# Substitutions in an antibody Fv against a nucleotidyltransferase domain protein

The starting design was an antibody Fv, seated mainly through its heavy-chain loops on a helix of the polymerase beta nucleotidyltransferase domain-containing protein from Lentisphaerae bacterium RIFOXYB12_FULL_65_16.

Starting design: VH: EVQLQQSGPELVKPGASVKVSCKASGYTFTDYIMYWVKQNHGESLEWIAYILPLRGNTFYNQKFQGKATVTLDKSSSTAFMHLNSLTSEDSAVYYCARFNKYFDFWGQGTLVTVSA VL: QAVVTQESALTTSPGETVTLTCRSSTGAALGLRLANWVQEKPDHLFSGLIGVNSRRVPGVPARFSGSLTGDKAVLTITGAQTEDEAIYFCALNEDPQWVFGGGTKLTVL

Target: MAVSETAIAKSVEILRRCGATRVVLFGSARTDPRQARDLDLACAGLSPRAFLQTVGQLLDEVEVKVDLIDLSAPTPFSRFIEETGTVIYEQRNAPPRN

Here is the predicted structure of the unmutated complex.
Amino acid sequence: MAVSETAIAKSVEILRRCGATRVVLFGSARTDPRQARDLDLACAGLSPRAFLQTVGQLLDEVEVKVDLIDLSAPTPFSRFIEETGTVIYEQRNAPPRN
Amino acid sequence: EVQLQQSGPELVKPGASVKVSCKASGYTFTDYIMYWVKQNHGESLEWIAYILPLRGNTFYNQKFQGKATVTLDKSSSTAFMHLNSLTSEDSAVYYCARFNKYFDFWGQGTLVTVSA
Amino acid sequence: QAVVTQESALTTSPGETVTLTCRSSTGAALGLRLANWVQEKPDHLFSGLIGVNSRRVPGVPARFSGSLTGDKAVLTITGAQTEDEAIYFCALNEDPQWVFGGGTKLTVL
Repeated sequence: MAVSETAIAKSVEILRRCGATRVVLFGSARTDPRQARDLDLACAGLSPRAFLQTVGQLLDEVEVKVDLIDLSAPTPFSRFIEETGTVIYEQRNAPPRN
Repeated sequence: EVQLQQSGPELVKPGASVKVSCKASGYTFTDYIMYWVKQNHGESLEWIAYILPLRGNTFYNQKFQGKATVTLDKSSSTAFMHLNSLTSEDSAVYYCARFNKYFDFWGQGTLVTVSA
Repeated sequence: QAVVTQESALTTSPGETVTLTCRSSTGAALGLRLANWVQEKPDHLFSGLIGVNSRRVPGVPARFSGSLTGDKAVLTITGAQTEDEAIYFCALNEDPQWVFGGGTKLTVL
């Protein structure tokens, strides 16, 4: 069973709508798309509250299991995802603040 | 079948060094972070270091800076941890564990005993 | 430094539901801590049960479930079995690193 391109596109649209500035695909949907059963995504640009709300929307609206990981802090897992994942959406950069 | 096979127990004198190995099999080695974890006296767990296996970048708990050095060999799917200048406080069981979403598989542990 | 607190010991009986808890001293939103649960059986046999707060490791029995309740991560064993007697550690991702709890010794009598 494969994660569909439709499920990926819908997930990205939800994330973009919720304010994510970057979305990264990782896990089995990236490395073995013919076999992937779960959709592993990571995102940047969401507040903690918005992130948790987005998790809820993904659960409600996307027909596959989505694991969403926050890239806001450079944790071991976020570093791993940044190294091995594929960016599938990125908002154009605004000028840096300060 | 996923396995993390660690090297056998070490009994050493203060000031010595040991090198612990962790041989991974049954999965794509570069799909997982490799952690090293210390268990003191069979109770508390504390992370020592981790390796991002694709490029070999290593990261250390500040508490173990200078004590532990971790490396990996992708061709043999083996991670290594070198502990130097051992004291009795280093006597513990040391584990490798892989991580991607969960710490799902752990090595069997390597007992290091530092005895005067 | 963040401290992750677990019950030191719990006793249950076969067939009963038992809950183990895991709290962070920082009180930060647990949804972002990616709670992990691992089981230690004799002798030093560690295996993962739960990650990403609630995702069961493939092959782990369905009686194990993870959730977040208030300020706690919770491991629930629904219908405990004698082989569930073990030490259970939680780990919370406490920026910048994982912090393990002290472990809960579960006795099944």

HC and LC mark the binder's heavy and light chains, and residues without a chain label are the target's. Numbering is sequential along each chain. The structures and binding effects, however plausible, were computed and never measured.

HC I33, HC Y35, HC F99 and HC N100 lay against target P76, F77 and F80. Along the same helix, HC Y50 hydrogen-bonded to R79 and HC R55 formed a salt bridge with E83. On the target's strands, HC K101 paired with D40 and D67, and LC R55 with D67.

Each step modified the parent sequence, meaning the best design up to that point.

## Step 1: HC Y50F + HC F99Y + LC Q97I

The predicted annotation for these substitutions was strongly affinity-reducing. In the parent sequence, HC Y50 touched P76 and hydrogen-bonded to R79, HC F99 rested on F77, and LC Q97 had no stable contact. The variant could not be placed reliably. Phenylalanine lacks tyrosine's hydroxyl, so losing the R79 bond may have contributed.

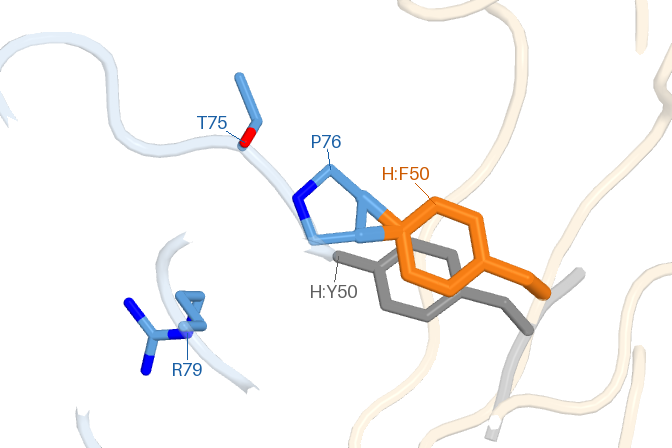
HC Y50F is shown near target T75, P76 and R79, with the old side chain gray, the new one orange and the target's residues blue. Only one of the repeated predictions is pictured each time, with dashes for its possible hydrogen bonds; some don't hold up in repeat predictions, and the text doesn't count them.

## Step 2: HC N100F

The change was HC N100F, and the modelled hold on the target became tighter. Asparagine at this CDR-H3 position had reached only F80, whereas phenylalanine met F26, G27, F77 and F80. HC I33 also gained contact with F77. The larger, nonpolar ring probably filled an aromatic patch that the small amide covered poorly. This variant became the parent sequence.

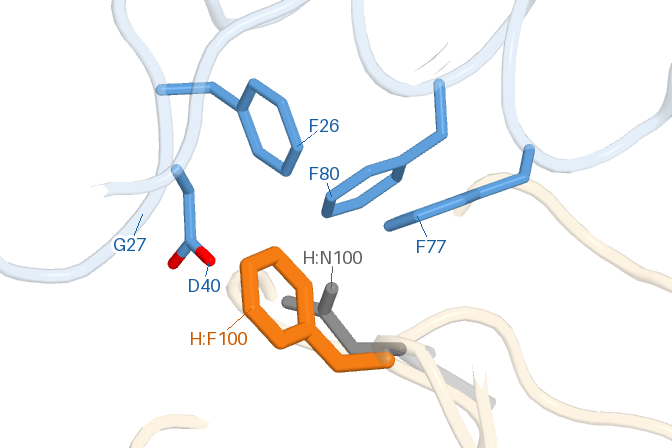
HC N100F is shown with target F26, G27, D40, F77 and F80.

## Step 3: HC I33Y + HC R55Y

In the presence of this pair, predicted binding appeared greatly diminished. HC I33 had nestled against F77 and F80, and HC R55 had paired with E83. No dependable pose emerged, so crowding at HC 33 and loss of charge at HC 55 remained only possible causes.

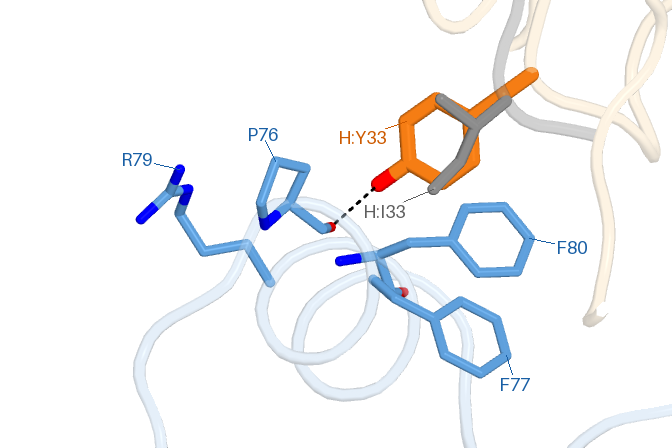
HC I33Y is shown with target P76, F77, R79 and F80.

## Step 4: HC Y50W

Given HC Y50W, the model expected much weaker binding. Tryptophan lay against P76 and R79 but lost tyrosine's hydrogen bond to R79, and nearby HC L52 also lost contact with that arginine. This suggested that a bigger ring could not replace a well-placed hydroxyl in this part of CDR-H2.

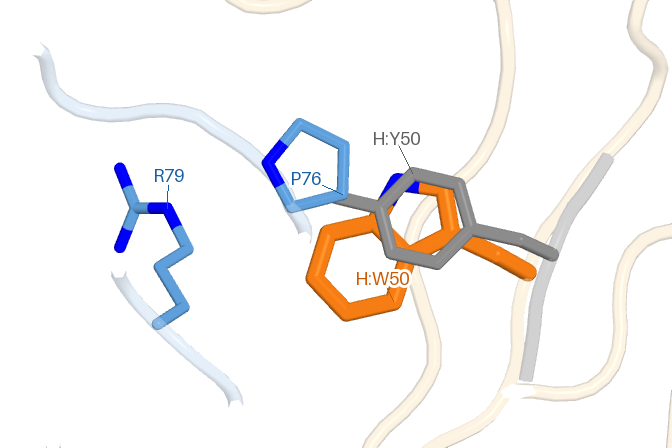
HC Y50W is shown with target P76 and R79.

## Step 5: HC N57R + LC D95G

The computed annotation for this pair was affinity-enhancing. HC N57 had made no lasting contact, while arginine formed a salt bridge with E83 despite lying near the positive R79. In CDR-L3, LC D95 had grazed A73 and P74, and glycine grazed P74, T75 and P76. The added salt bridge was a plausible cause, though neither substitution was tested alone. Both entered the parent sequence.

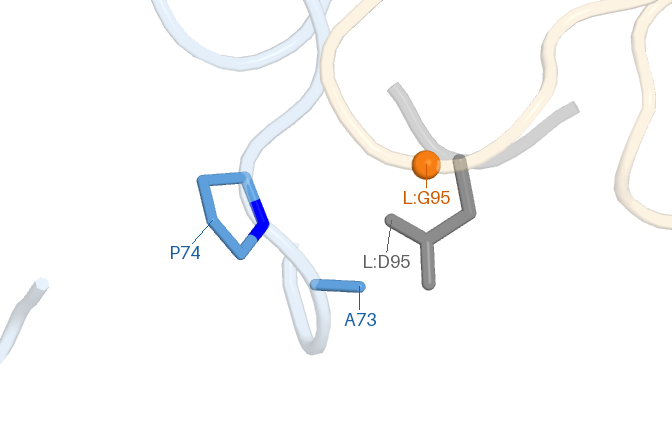
LC D95G is shown with target A73 and P74.

## Step 6: HC Y50L + LC R55N

With this change, the predicted hold on the target was looser. Leucine at HC 50 kept the P76 contact but could not hydrogen-bond to R79. Asparagine at LC 55 stayed against K65 without the charge repulsion, but exchanged the D67 salt bridge for a hydrogen bond. Elsewhere, HC F59 gained P76 and HC L52 lost E83. The polar losses probably outweighed the gains.

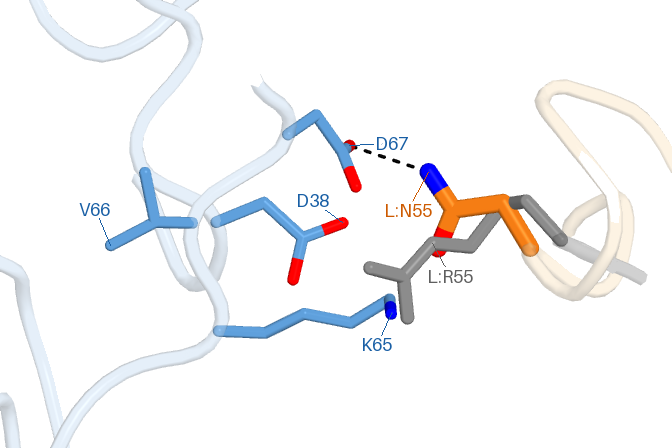
LC R55N is shown with target D38, K65, V66 and D67.

## Step 7: HC R57E + HC F100L

With these substitutions present, modelled binding appeared sharply diminished. Glutamate at HC 57 paired with R79 instead of E83. Leucine at HC 100 retained F77 and F80 but fell short of F26 and G27, while HC I33 lost F77 and HC L52 lost E83. New salt bridges from HC K101 and LC R55 to D38 apparently could not compensate for the reduced packing and lost E83 pairing.

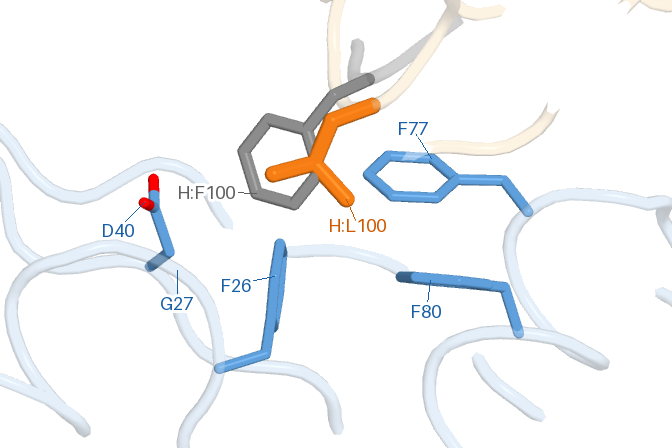
HC F100L is shown with target F26, G27, D40, F77 and F80.

## Step 8: HC T30I + HC I33Y + HC Y50L

Given this trio, binding was expected to fall steeply. HC T30 had only brushed F80, but HC I33 had contacted F77 and F80, and HC Y50 had engaged P76 and R79. The variant's placement was too uncertain to assign new contacts. Both HC I33Y and HC Y50L had appeared in earlier unfavorable combinations, making them the likelier causes.

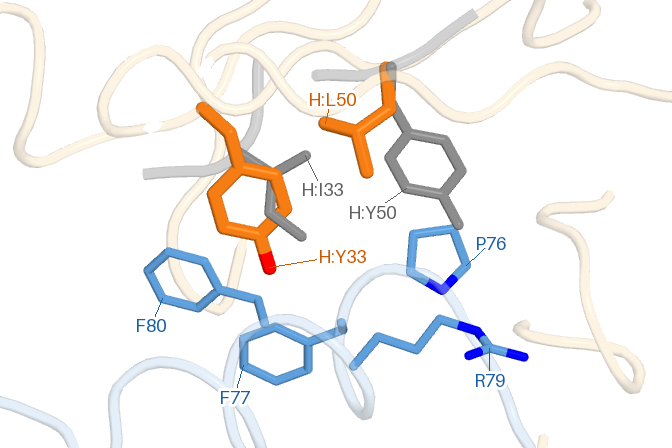
HC I33Y + HC Y50L is shown with target P76, F77, R79 and F80.

## Step 9: HC I33N + LC L32D + LC R55A

This set was annotated as strongly affinity-reducing in the prediction. In the parent sequence, HC I33 met F77 and F80, LC L32 met P48 and F51, and LC R55 paired with D67. No trustworthy pose resulted. Making two hydrophobic contacts polar while removing a salt bridge could explain the decline, but the effects were inseparable.

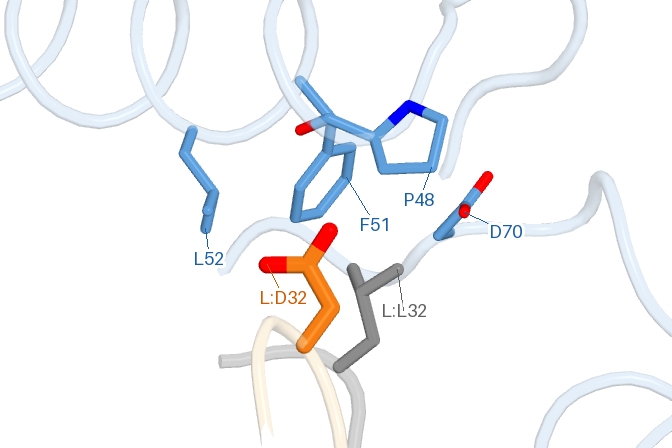
LC L32D is shown overlaid on the parent sequence's pose, with target P48, F51, L52 and D70.

## Step 10: HC T30L

The change was HC T30L, and the computed hold was about the same, neither tighter nor looser. Leucine skimmed F80 just as threonine had, suggesting that this edge of CDR-H1 offered little surface to bury. The parent sequence was kept.

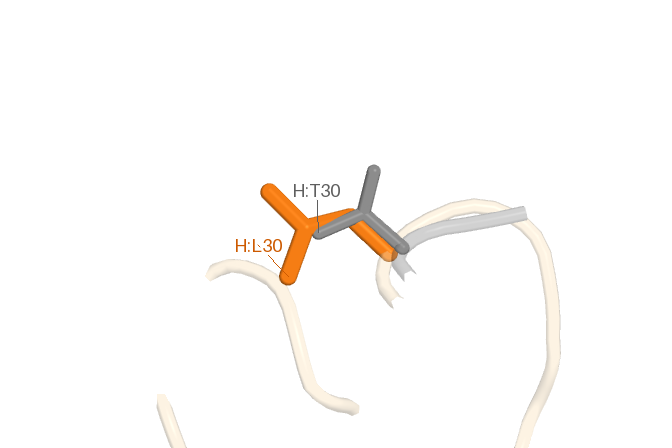
HC T30L is shown with no target residue close enough to draw.

## Step 11: HC D31E + LC L32F

In the presence of this pair, binding appeared diminished in the model. HC D31 had lightly touched F80, and glutamate added only a glancing contact with target T31. Phenylalanine at LC 32 kept leucine's contacts with P48 and F51 and also reached D70. These contacts did not explain the decline.

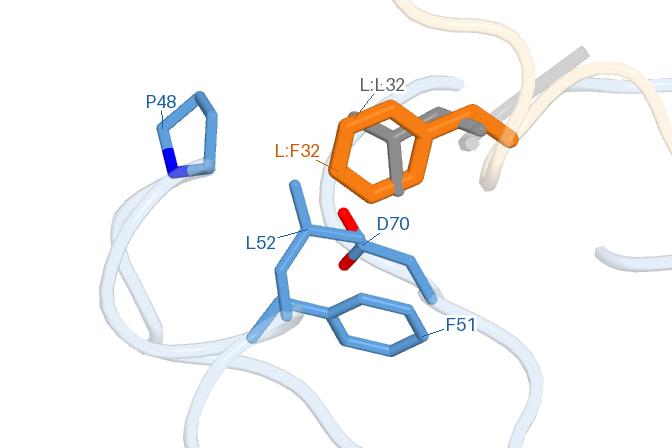
LC L32F is shown with target P48, F51, L52 and D70.

## Step 12: HC Y35R + LC R55H

Given these substitutions, the model expected severely diminished binding. HC Y35 had sat at the edge of P76, and LC R55 had lain against K65 while pairing with D67. The variant had no reliable placement. A charge beside the nonpolar proline may have been costly, and the shorter, mostly neutral histidine was unlikely to preserve the salt bridge.

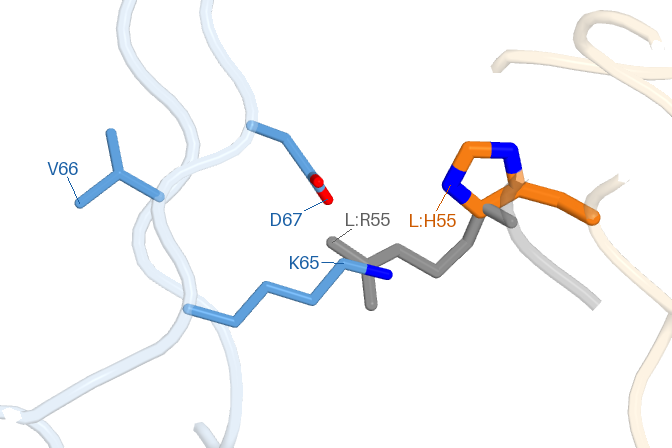
LC R55H is shown with target K65, V66 and D67.

## Step 13: HC R55K + LC N93Q + LC W98E

The predicted annotation for this combination was affinity-enhancing. Lysine at HC 55 stayed against E83, with a backbone hydrogen bond in place of the salt bridge. LC N93 had simply rested on T75, whereas glutamine touched T75 and P76 and hydrogen-bonded to both T75 and the F77 backbone. Glutamate at LC 98 gave up most of tryptophan's contact with P76.

Elsewhere, HC I33 gained P76, and LC L30 replaced LC L32 against P48 and F51. Glutamine's longer reach may have offset the losses, although its effect was not isolated. All three substitutions entered the parent sequence.

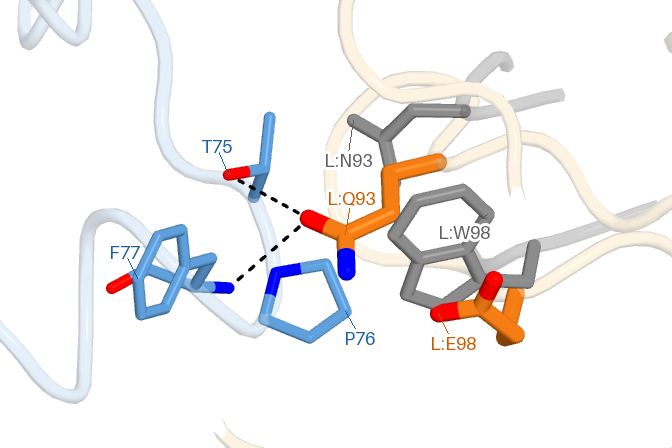
LC N93Q + LC W98E is shown with target T75, P76 and F77.

## Step 14: HC Y35Q

The change was HC Y35Q, and the modelled hold became far looser. Tyrosine had pressed against P76, which glutamine scarcely reached, and LC L30 lost its contacts with target P48, F51 and L52. Aromatic rings pack well against proline, and this one may also have steadied the orientation of the whole Fv.

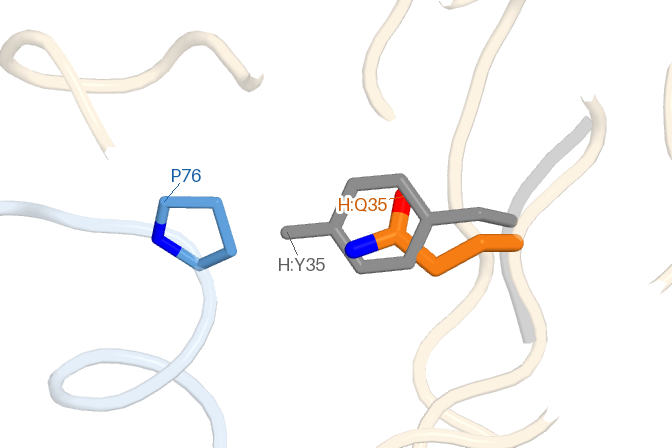
HC Y35Q is shown with target P76.

## Step 15: HC T30H

In the presence of HC T30H, predicted binding appeared essentially unaffected. Like threonine and leucine, histidine made only marginal contact with F80, consistent with a tolerant, peripheral position. It was not carried forward.

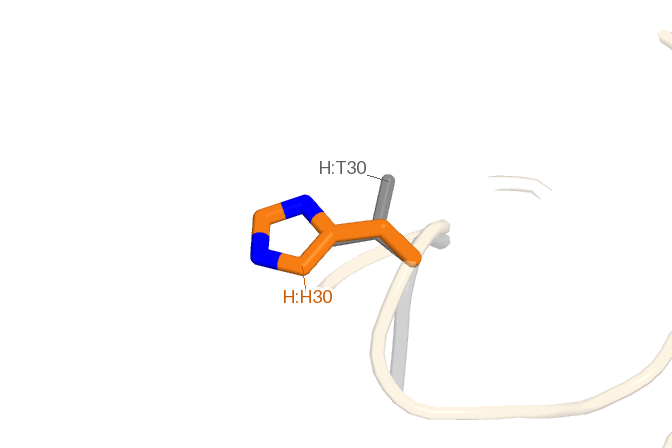
HC T30H is shown with no target residue near enough to include.

## Step 16: HC D31I + HC Y50I + HC R57K

Given this combination, the model expected greatly diminished binding. Isoleucine at HC 31 brushed F80 as aspartate had. Isoleucine at HC 50 kept P76 but lost the R79 hydrogen bond, and lysine at HC 57 lost the E83 salt bridge. HC L52 and HC L54 also left E83, and HC I33 left P76. This looser grip on the helix probably outweighed new packing of HC F59 against P76 and HC K101 against D40.

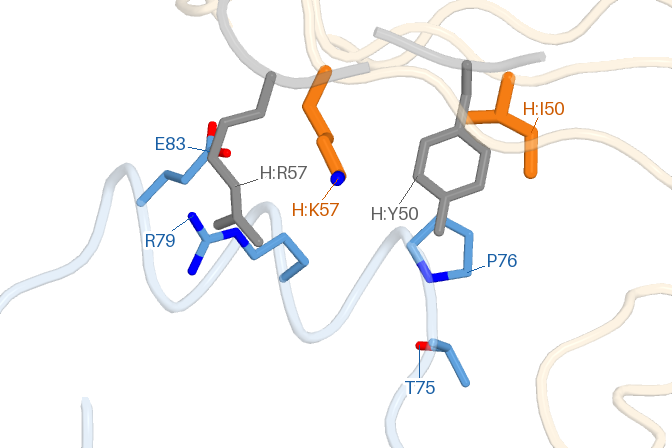
HC Y50I + HC R57K is shown with target T75, P76, R79 and E83.

## The final design

The best design came from step 13 and was predicted to bind far better than the start. It carried HC R55K + HC N57R + HC N100F + LC N93Q + LC D95G + LC W98E.

Final design: VH: EVQLQQSGPELVKPGASVKVSCKASGYTFTDYIMYWVKQNHGESLEWIAYILPLKGRTFYNQKFQGKATVTLDKSSSTAFMHLNSLTSEDSAVYYCARFFKYFDFWGQGTLVTVSA VL: QAVVTQESALTTSPGETVTLTCRSSTGAALGLRLANWVQEKPDHLFSGLIGVNSRRVPGVPARFSGSLTGDKAVLTITGAQTEDEAIYFCALQEGPQEVFGGGTKLTVL

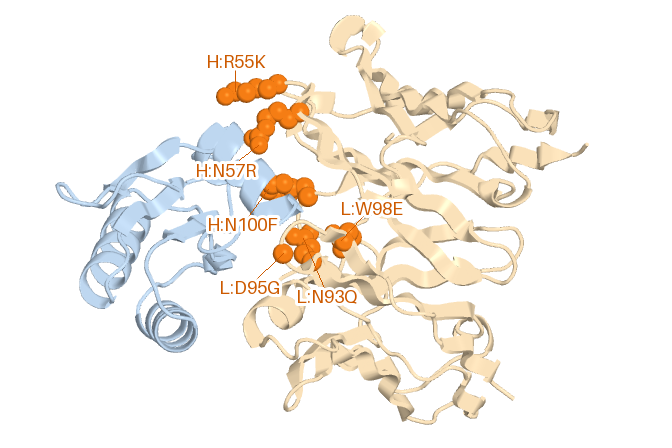
The final complex is shown with the target pale blue, the binder pale orange and the side chains that differ from the start as orange spheres.

## What this target wants from a binder

The predictions favored close nonpolar packing around target P76, F77 and F80. The clearest preferences were phenylalanine at HC 100, which also reached F26 and G27, and tyrosines at HC 35 and HC 50, the latter hydrogen-bonding to R79. HC I33, HC L52 and HC F99 completed this surface, while a CDR-L1 leucine covered P48 and F51.

Around that core, the favored design set positive side chains against target acids: HC R57 at E83, HC K101 at D40 and D67, and LC R55 at D38 and D67. LC Q93 added hydrogen bonds at the start of the helix. Support for these polar choices came only from contacts or combined substitutions.

The predictions argued against replacing HC Y35 or HC Y50, since every such variant fared worse. Tyrosine or asparagine at HC 33, leucine at HC 100 and loss of the arginine at LC 55 were also disfavored, though only tested in combinations. Substituting HC 30 alone offered no predicted gain.